Client: How does a small protein grip a surface where greasy and aromatic side chains lie among polar ones? The surface belongs to a phospholipase A2 from Lysobacter sp. cf310, and the binder is a helical minibinder of 83 residues.

Target sequence: MCEALRQDVPEGCNVNAPPPVTMNGCGSAGTAGLVPDHLLAPHYVVYGPSTGTVDHTALVVAPFGAVFTSACNAHDACYGHWGADKATCDNSLRNDMVNGANSLIPSSELPRYSTYIQQQANWYSQGLQNPIVESFASNAAYQSAQKQGQCRAYRNLIDQYCN

Starting binder: SINGFLRLILDGFERHKDELTEEKRRWVRKSLRDNLRDDSQILRDHPDLPEEFREEDEEAVEVIKDFLRKHFGFTDEELEEIM

Backbone model:
């Protein structure tokens, strides 16, 4: 068992130092840099520079802080779980974003934003599954996270069966 | 929201339009039409959103309309029917 596991370690996996789960909030890993940590106004920002990244200083941001960070961390963890289904991860993101916002936004403010939050969460979840977004961003993010998750899974299997 | 995803869709279209199948072009058109409808409905259904949110939504609507005109030939009548 142990020797077969070591021989099956994926190419490019340093099983002795596997990459940790990336949990940078709604950064580049699991959401391909497409989902914000904050509740934003609907906004088409012409990028300030040609970098292709959202410039948060140019955006209208609701005054409740990073209400989606926990949802994005869970999404990152889902993509990084070897064998997880991408659509399942993306659909969980919607509910996690709504729950995160509901828990962090004061209850006196929620009625003002509630339908908007649900619409935005649905947009982000469906956006990651949009064929254009998948072709140019979110499939690559998912596959990269899966490779890292596979490496971590082999580390765990080696720990279990080689000791 | 239309920010990161709409921008990726718009930029992806501009950079790769010679590589897009008719099926992918149809998805881009549908995504933009659906976003125009939804953002327009936000303006109608949520009058109590903060003024800055409403102003940003209005700007997003105009960006989507301009893209639909430029790349998909939508007329002002067709855009108004969606909104």
């Amino acid at each position: 068992m142990c020797e077969a596991l070591r021989q099956d370690v994926p190419e490019g996996c340093n099983v002795n130092a596997p990459p940790p789960v990336t949990m940078n909030g709604c950064g580049s890993a699991g959401t391909a840099g497409l989902v914000p940590d904050h509740l934003l106004a609907p906004h088409y920002v012409v990028y300030g520079p040609s970098t292709g990244t959202v410039d948060h200083t140019a955006l209208v941001v609701a005054p409740f802080g990073a209400v989606f960070t926990s949802a994005c961390n869970a999404h990152d963890a889902c993509y990084g779980h070897w064998g997880a289904d991408k659509a399942t991860c993306d659909n969980s993101l919607r509910n996690d974003m709504v729950n995160g916002a509901n828990s962090l936004i004061p209850s006196s403010e929620l009625p003002r934003y509630s339908t908007y939050i649900q619409q935005q969460a649905n947009w982000y979840s469906q956006g990651l599954q949009n064929p254009i977004v998948e072709s140019f961003a979110s499939n690559a993010a998912y596959q990269s996270a899966q490779k890292q998750g596979q490496c971590r899974a082999y580390r765990n299997l080696i720990d279990q069966y080689c000791n | 929201s239309i920010n990161g995803f709409l921008r990726l869709i718009l930029d992806g279209f501009e950079r790769h339009k010679d590589e897009l199948t008719e099926e992918k072009r149809r998805w881009v058109r549908k995504s933009l039409r659906d976003n125009l409808r939804d953002d327009s409905q936000i303006l109608r259904d949520h009058p109590d959103l903060p003024e800055e949110f409403r102003e940003e939504d209005e700007e997003a609507v105009e960006v989507i309309k301009d893209f639909l005109r430029k790349h998909f030939g939508f007329t002002d009548e067709e855009l108004e029917e969606i909104m």

Consultant: It has to cover the greasy patches without stranding polar groups away from water. Initially, the binder's first helix lies against target Leu34, Trp123 and Val133, its second runs past Pro131 and Tyr116, and a loop and third helix reach Tyr113 and Leu40. Every structure and outcome here is computed, by scoring modelled interfaces, rather than measured.

Client: What does Phe5→Val do in the binder's first helix?

Consultant: The mutant scores above the starting design and becomes the best design so far. Phe5 contacts target Leu34, Val35, Trp123, Tyr124, Gly127, Leu128 and Val133, while valine keeps just Trp123, Tyr124 and Gly127. A compact hydrophobic group may let the helix settle more comfortably than a large ring does.

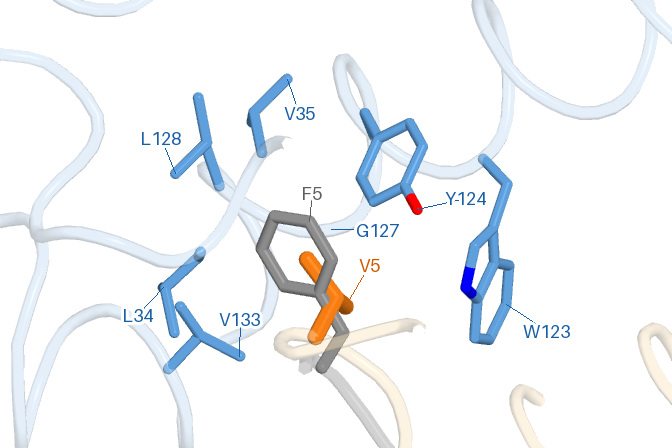
Phe5→Val near target Leu34, Trp123, Tyr124 and Gly127, with the old side chain gray, the new one orange and target residues blue. Each close-up shows one of several predicted models, with close polar atoms joined by dashes; a bond that most other predictions lack is treated as absent in the text.

Client: And Asp39→Arg, in the second helix?

Consultant: Predicted affinity decreases sharply, so Asp39 stays. The aspartate has no lasting contact with the target, and the arginine mutant cannot be placed reliably. The charge is reversed, but the contacts do not explain the loss.

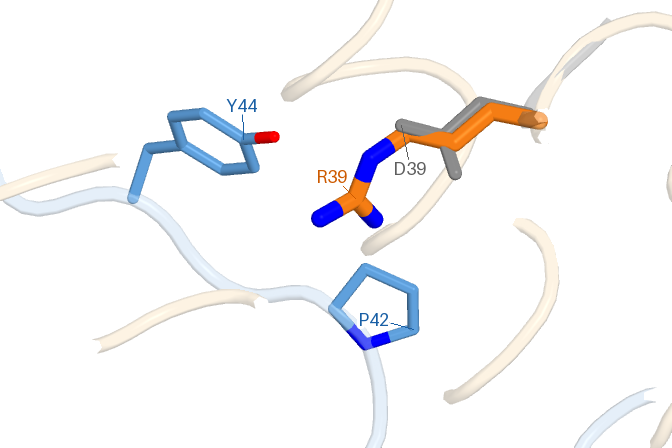
Asp39→Arg overlaid on the earlier pose, with target Pro42 and Tyr44.

Client: What about Trp27→Ile, Asn35→Trp and Asp57→Tyr together?

Consultant: The combination is predicted to be very harmful and is dropped. In the second helix, Trp27 rests against target Pro131 and Asn35 against Trp123; in the third, Asp57 meets Pro42. The mutant's position is uncertain. Losing a ring that suits proline could matter, as could adding bulk elsewhere, but the effects cannot be separated.

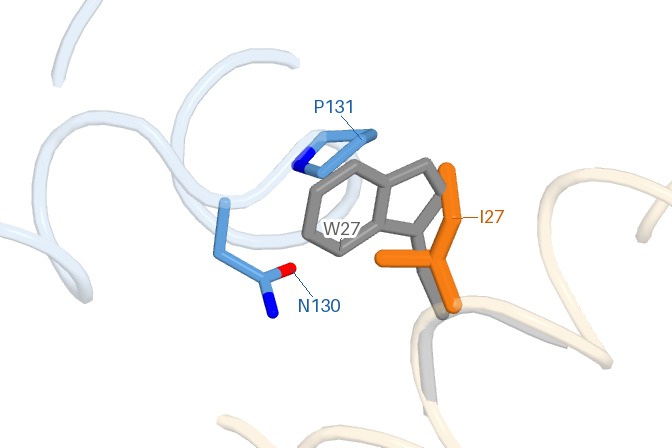
Trp27→Ile overlaid on the earlier pose, with target Asn130 and Pro131.

Client: How do Ile2→Leu, Glu52→Arg and Ala60→Arg fare as a set?

Consultant: They score far below the best design so far. Ile2, in the opening loop, touches target Leu59, while in the third helix Glu52 contacts Val60 and Ala60 grazes Pro42. No dependable binding arrangement emerges afterward. Long, charged arginines may suit those nonpolar neighbours poorly, though no individual mutation can be blamed.

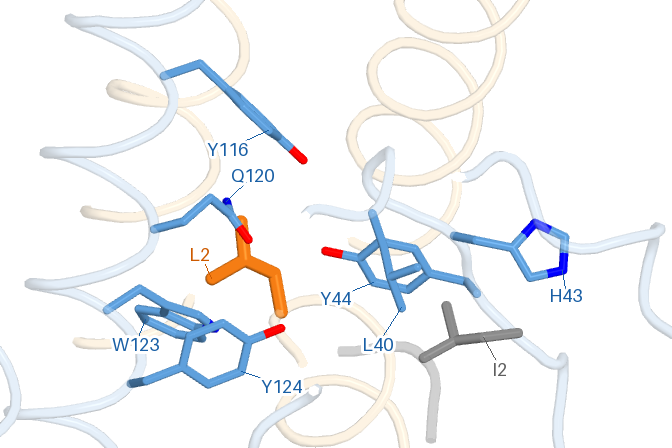
Ile2→Leu overlaid on the earlier pose, with target residues including Leu40, His43, Tyr44 and Trp123.

Client: What happens with Asp38→Leu?

Consultant: It is expected to hurt, and Asp38 is kept. This second-helix residue only brushes target Gln119, and the mutant's placement is doubtful. Leucine's side chain cannot hydrogen-bond, so it may be a poorer fit for this polar edge.

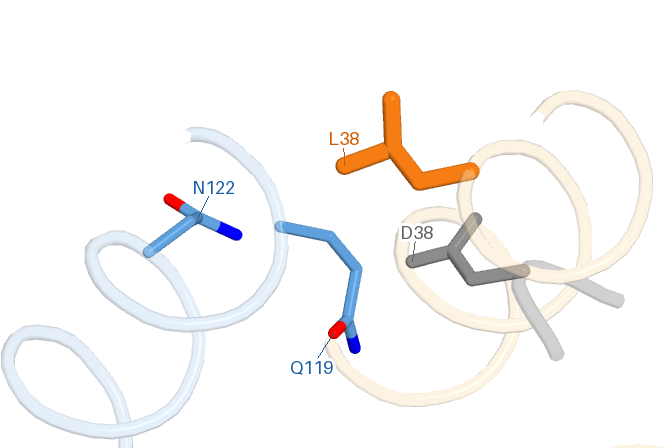
Asp38→Leu beside target Gln119 and Asn122.

Client: And Ser31→Arg, on the same helix?

Consultant: That mutant scores far below the best design so far. Serine makes glancing contact with target Trp123 and Asn130, whereas arginine leaves the docking unresolved. There may be room here only for a small side chain.

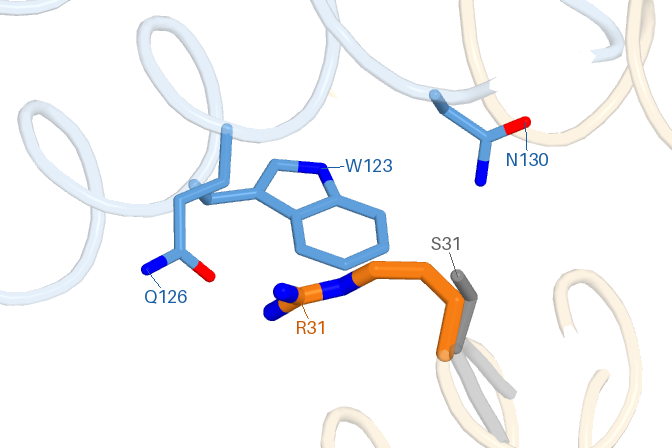
Ser31→Arg overlaid on the earlier pose, with target Trp123, Gln126 and Asn130.

Client: Returning to binder position 5, what does Val5→Asn do?

Consultant: Predicted affinity decreases greatly. Valine nestles against target Trp123, Tyr124 and Gly127, but asparagine yields no trustworthy complex. The two are similar in size, so the likely problem is burying a polar amide against aromatic rings.

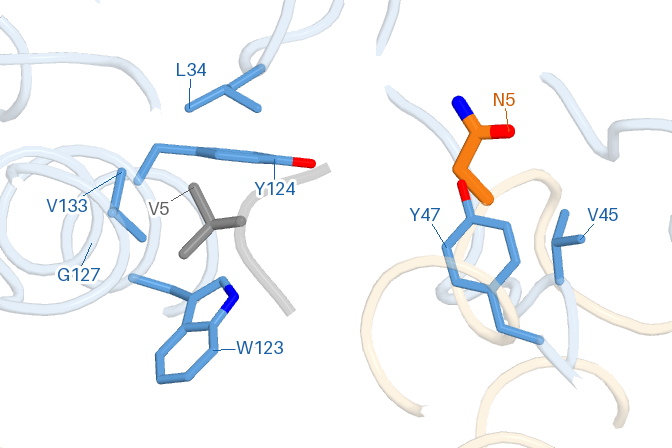
Val5→Asn overlaid on the earlier pose, with target residues including Leu34, Trp123, Tyr124 and Gly127.

Client: What about Val5→Gln?

Consultant: It too is predicted to be harmful, though less severely, and valine stays. With the longer amide, the contacts to target Trp123, Tyr124 and Gly127 again give way to an uncertain placement. Taken together, the substitutions suggest that this spot prefers something both small and nonpolar.

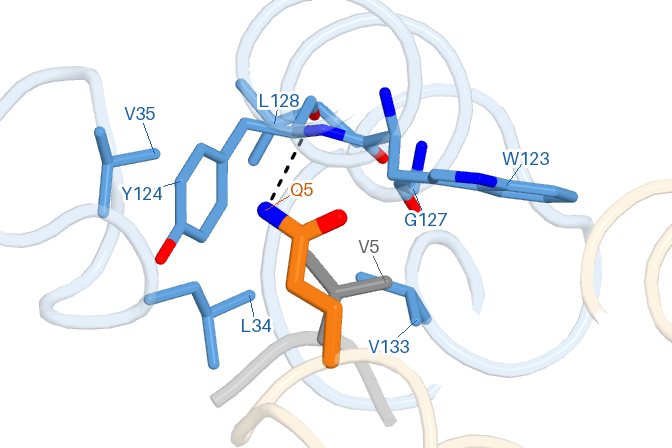
Val5→Gln among target residues including Leu34, Trp123, Tyr124 and Val133.

Client: How about combining Leu10→Ile, Asn35→Arg and Asp39→Arg?

Consultant: Predicted affinity increases greatly, and all three join Val5 in the best design so far. In the first helix, Ile10 gives up leucine's contact with target Tyr44. Arg35 lies against Trp123, as asparagine did, and position 39 still has no persistent partner.

Elsewhere, binder Gln41 and the backbone of Asp38 gain hydrogen bonds to target Gln119, and binder Leu49 reaches Arg112. Binder Leu6, Val28 and Glu52 lose their hold on target Tyr44, Ile132 and Val60, respectively. The second helix may be seating better along the target's helix, but no single mutation earns the credit. Asp39→Arg scores far lower alone, so its companions evidently matter.

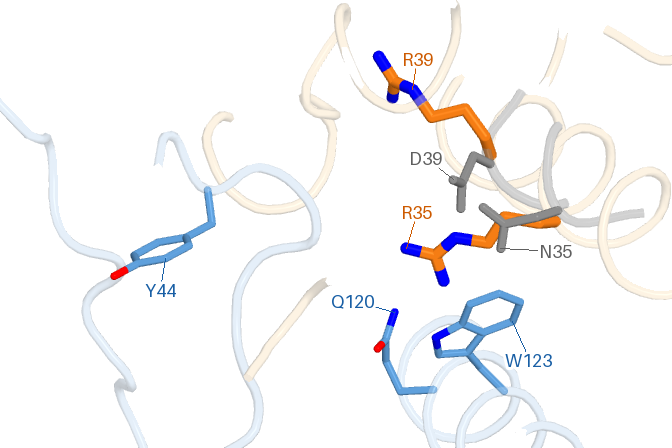
Asn35→Arg and Asp39→Arg with target Tyr44, Gln120 and Trp123.

Client: What comes of Leu8→Ile, Gly12→Phe and Phe53→His?

Consultant: Together they are expected to hurt badly, and none is kept. In the first helix, Leu8 covers target Leu34 and Val133, and Gly12 skims Ile132 and Phe136. In the third, Phe53 sits among Leu39, Leu40, Ala41, Pro63, Tyr113 and Tyr116. The mutant has no well-defined position. Histidine may be too polar for that hollow, or phenylalanine too large at position 12, but neither is tested alone.

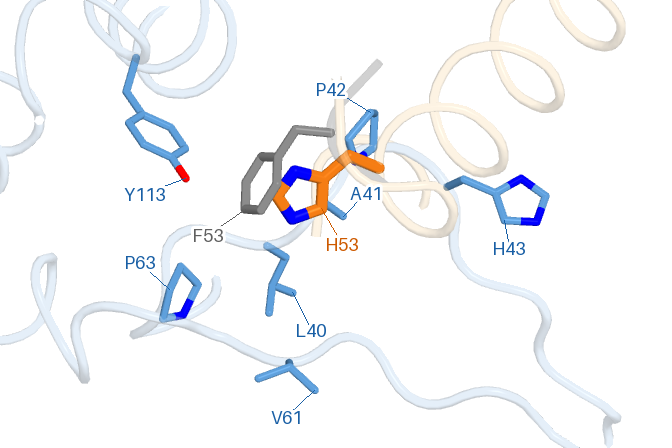
Phe53→His overlaid on the earlier pose, with target residues including Leu40, Ala41, Pro63 and Tyr113.

Client: And Val28→Leu, in the second helix?

Consultant: It scores far below the best design so far. Valine lightly touches target Asn130 and Ile132, and with leucine the complex becomes uncertain. Extra length might crowd the site or the binder's own core, though such faint contacts hardly explain the drop.

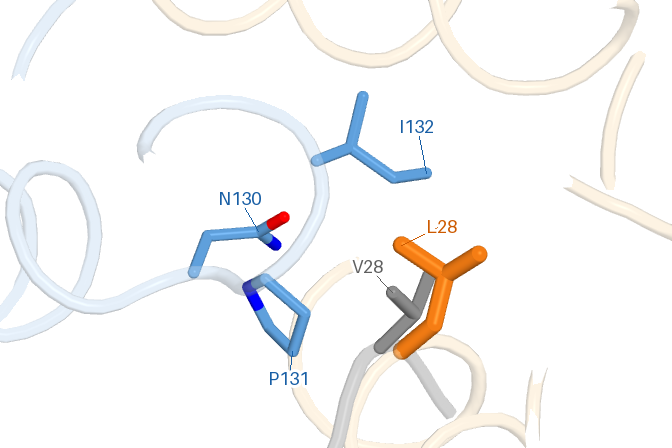
Val28→Leu near target Asn130, Pro131 and Ile132.

Client: What does Leu49→Ala do, in the loop after that helix?

Consultant: The mutation is predicted to be very harmful. Leucine presses against target Arg112 and Tyr113, while alanine keeps no stable contact. The binder shifts, losing the hydrogen bond from its Asp38 backbone to Gln119, along with the contacts of its Asp48 with Arg112 and its Phe53 with Pro63. Leucine's bulk probably anchors this end.

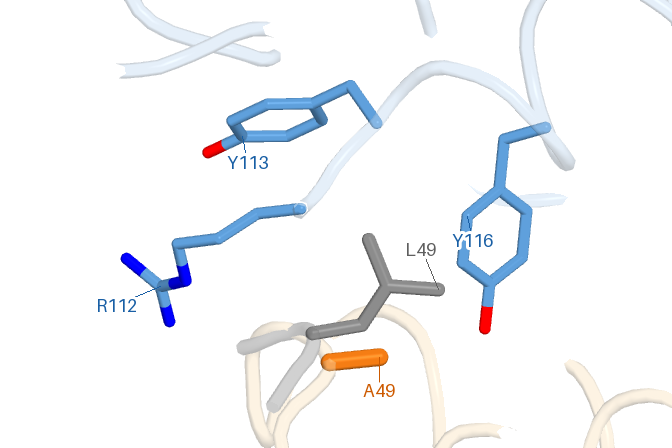
Leu49→Ala beside target Arg112, Tyr113 and Tyr116.

Client: How does Leu6→Gln fare?

Consultant: It is expected to help, and Gln6 enters the best design so far. Both side chains only graze target Trp123 from the first helix. Binder Ile9 gains contacts with Trp123 and Val133, and Ser1 with His43, while binder Leu20, Asp48 and Phe53 let go of Ile132, Arg112 and Ala41, respectively. A polar residue may suit this rim position and let its neighbours settle closer.

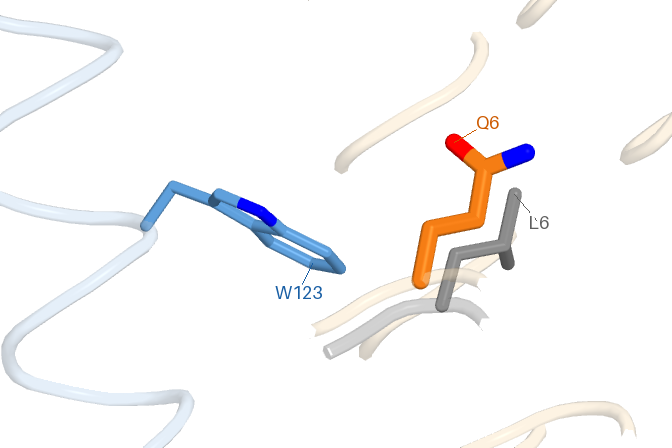
Leu6→Gln next to target Trp123.

Client: What about Leu20→Lys, in the loop between the first two helices?

Consultant: Predicted affinity decreases steeply, so leucine remains. It only skims target Ile132, yet lysine makes no regular contact and the binder adopts a different orientation. Leu20 may support the turn between the helices, a job poorly suited to a charged residue.

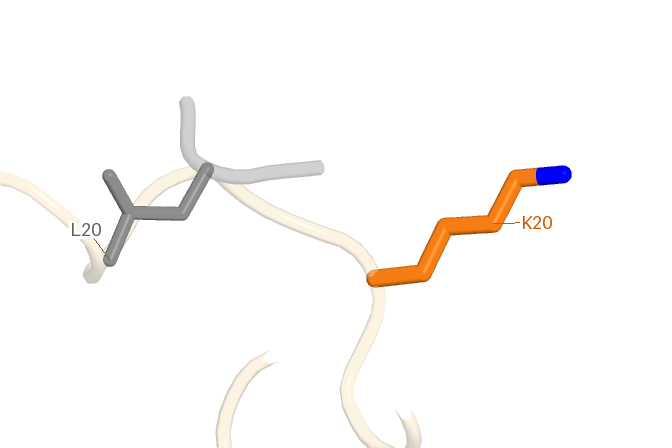
Leu20→Lys with the earlier binder overlaid on the new pose and no target residue close enough to draw.

Client: And Leu49→Phe?

Consultant: It is predicted to be harmless, scoring about level, so Leu49 stays. The ring keeps leucine's contacts with target Tyr113 and Tyr116 and trades Arg112 for Leu40. Binder His46 and Asp48 pick up Arg112, the latter through a salt bridge. However, hydrogen bonds from binder Asp38 to Gln119 and Arg39 to Gln120 disappear, as does Ile42's contact with Thr115. Given the alanine result, either large hydrophobic residue seems able to fill this space.

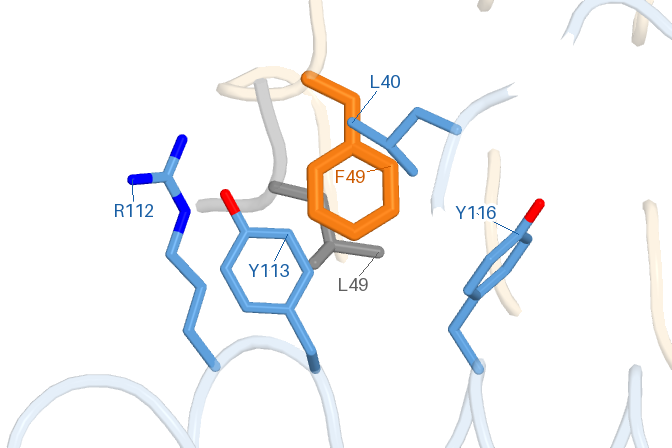
Leu49→Phe among target Leu40, Arg112, Tyr113 and Tyr116.

Client: What does Glu56→Gln do in the third helix?

Consultant: Predicted affinity is essentially unchanged, and Glu56 is retained. Glutamate leans on target Leu40, whereas glutamine touches Tyr44 and hydrogen-bonds to Tyr116 and the backbone of Ala41. Binder Leu20 regains Ile132 and Asp48 forms a salt bridge with Arg112, while Ser1 loses His43. The new polar bonds may merely replace bonds to water.

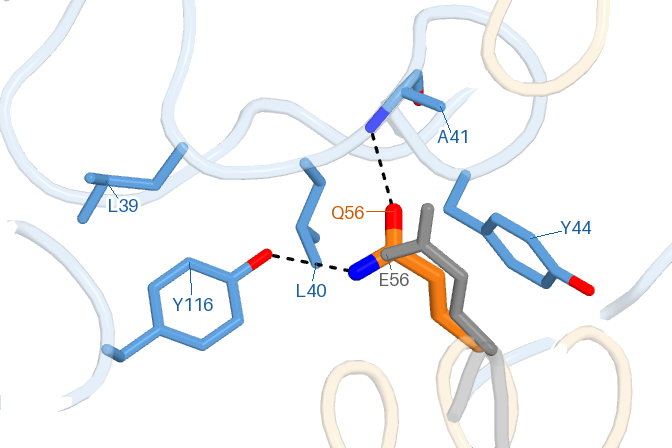
Glu56→Gln with target Leu39, Leu40, Ala41, Tyr44 and Tyr116.

Client: And Phe13→Ile, in the first helix?

Consultant: The mutant scores far below the best design so far. Phenylalanine lies against target Ile132, and isoleucine leaves the binder without a convincing placement. A shorter, branched side chain may fail to reach that patch or to brace the helix.

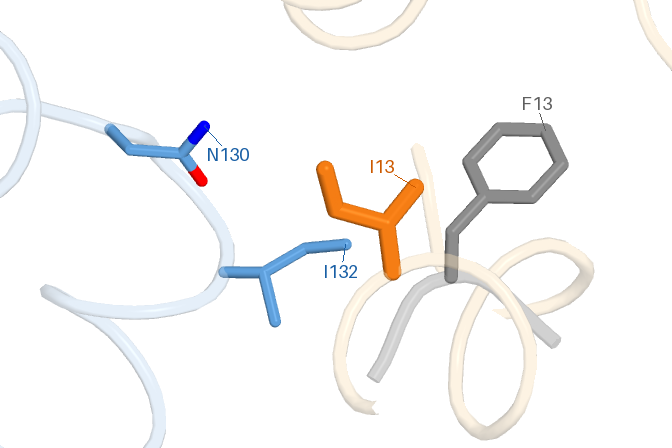
Phe13→Ile near target Asn130 and Ile132.

Client: Which design comes out best overall?

Consultant: The one carrying Phe5→Val, Leu6→Gln, Leu10→Ile, Asn35→Arg and Asp39→Arg. It scores far above the start, and its interface is predicted with confidence.

Final binder: SINGVQRLIIDGFERHKDELTEEKRRWVRKSLRDRLRDRSQILRDHPDLPEEFREEDEEAVEVIKDFLRKHFGFTDEELEEIM

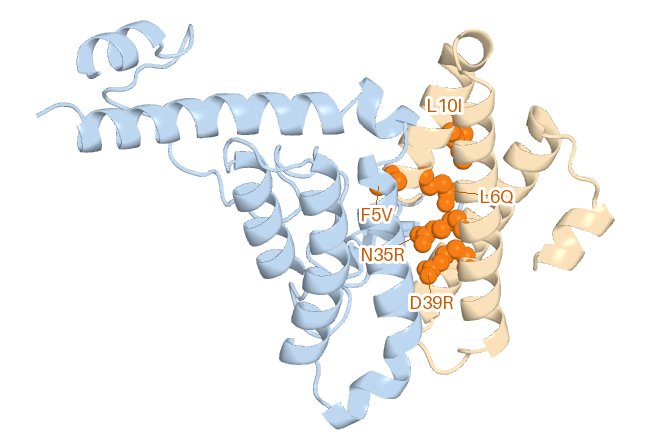
The final complex, with the target pale blue, the binder pale orange and side chains that differ from the start shown as orange spheres.

Client: So what does this target want from a binder?

Consultant: The predictions favor hydrophobic anchors of the proper size, with polar residues between them. Binder position 5 suits a small nonpolar side chain against target Leu34, Trp123 and Tyr124. Binder Leu8 and Ile9 cover Val133, Phe13 and Val28 meet Ile132, and Trp27 rests on Pro131. At the other end, position 49 needs leucine or phenylalanine against target Tyr113 and Tyr116, beside binder Phe53 in its hydrophobic hollow.

In between, binder Arg35, Arg39, Gln41 and the Asp38 backbone form a hydrogen-bond network with target Gln119 and Gln120 in the final model, although the arginines are favored only as a set with Ile10. Glutamine suits the rim at position 6.

The predictions argue against amides at binder position 5, isoleucine at 13, lysine at 20, longer side chains at 28 or 31, leucine at 38 and alanine at 49. Even a residue that hardly meets the target may be hard to replace.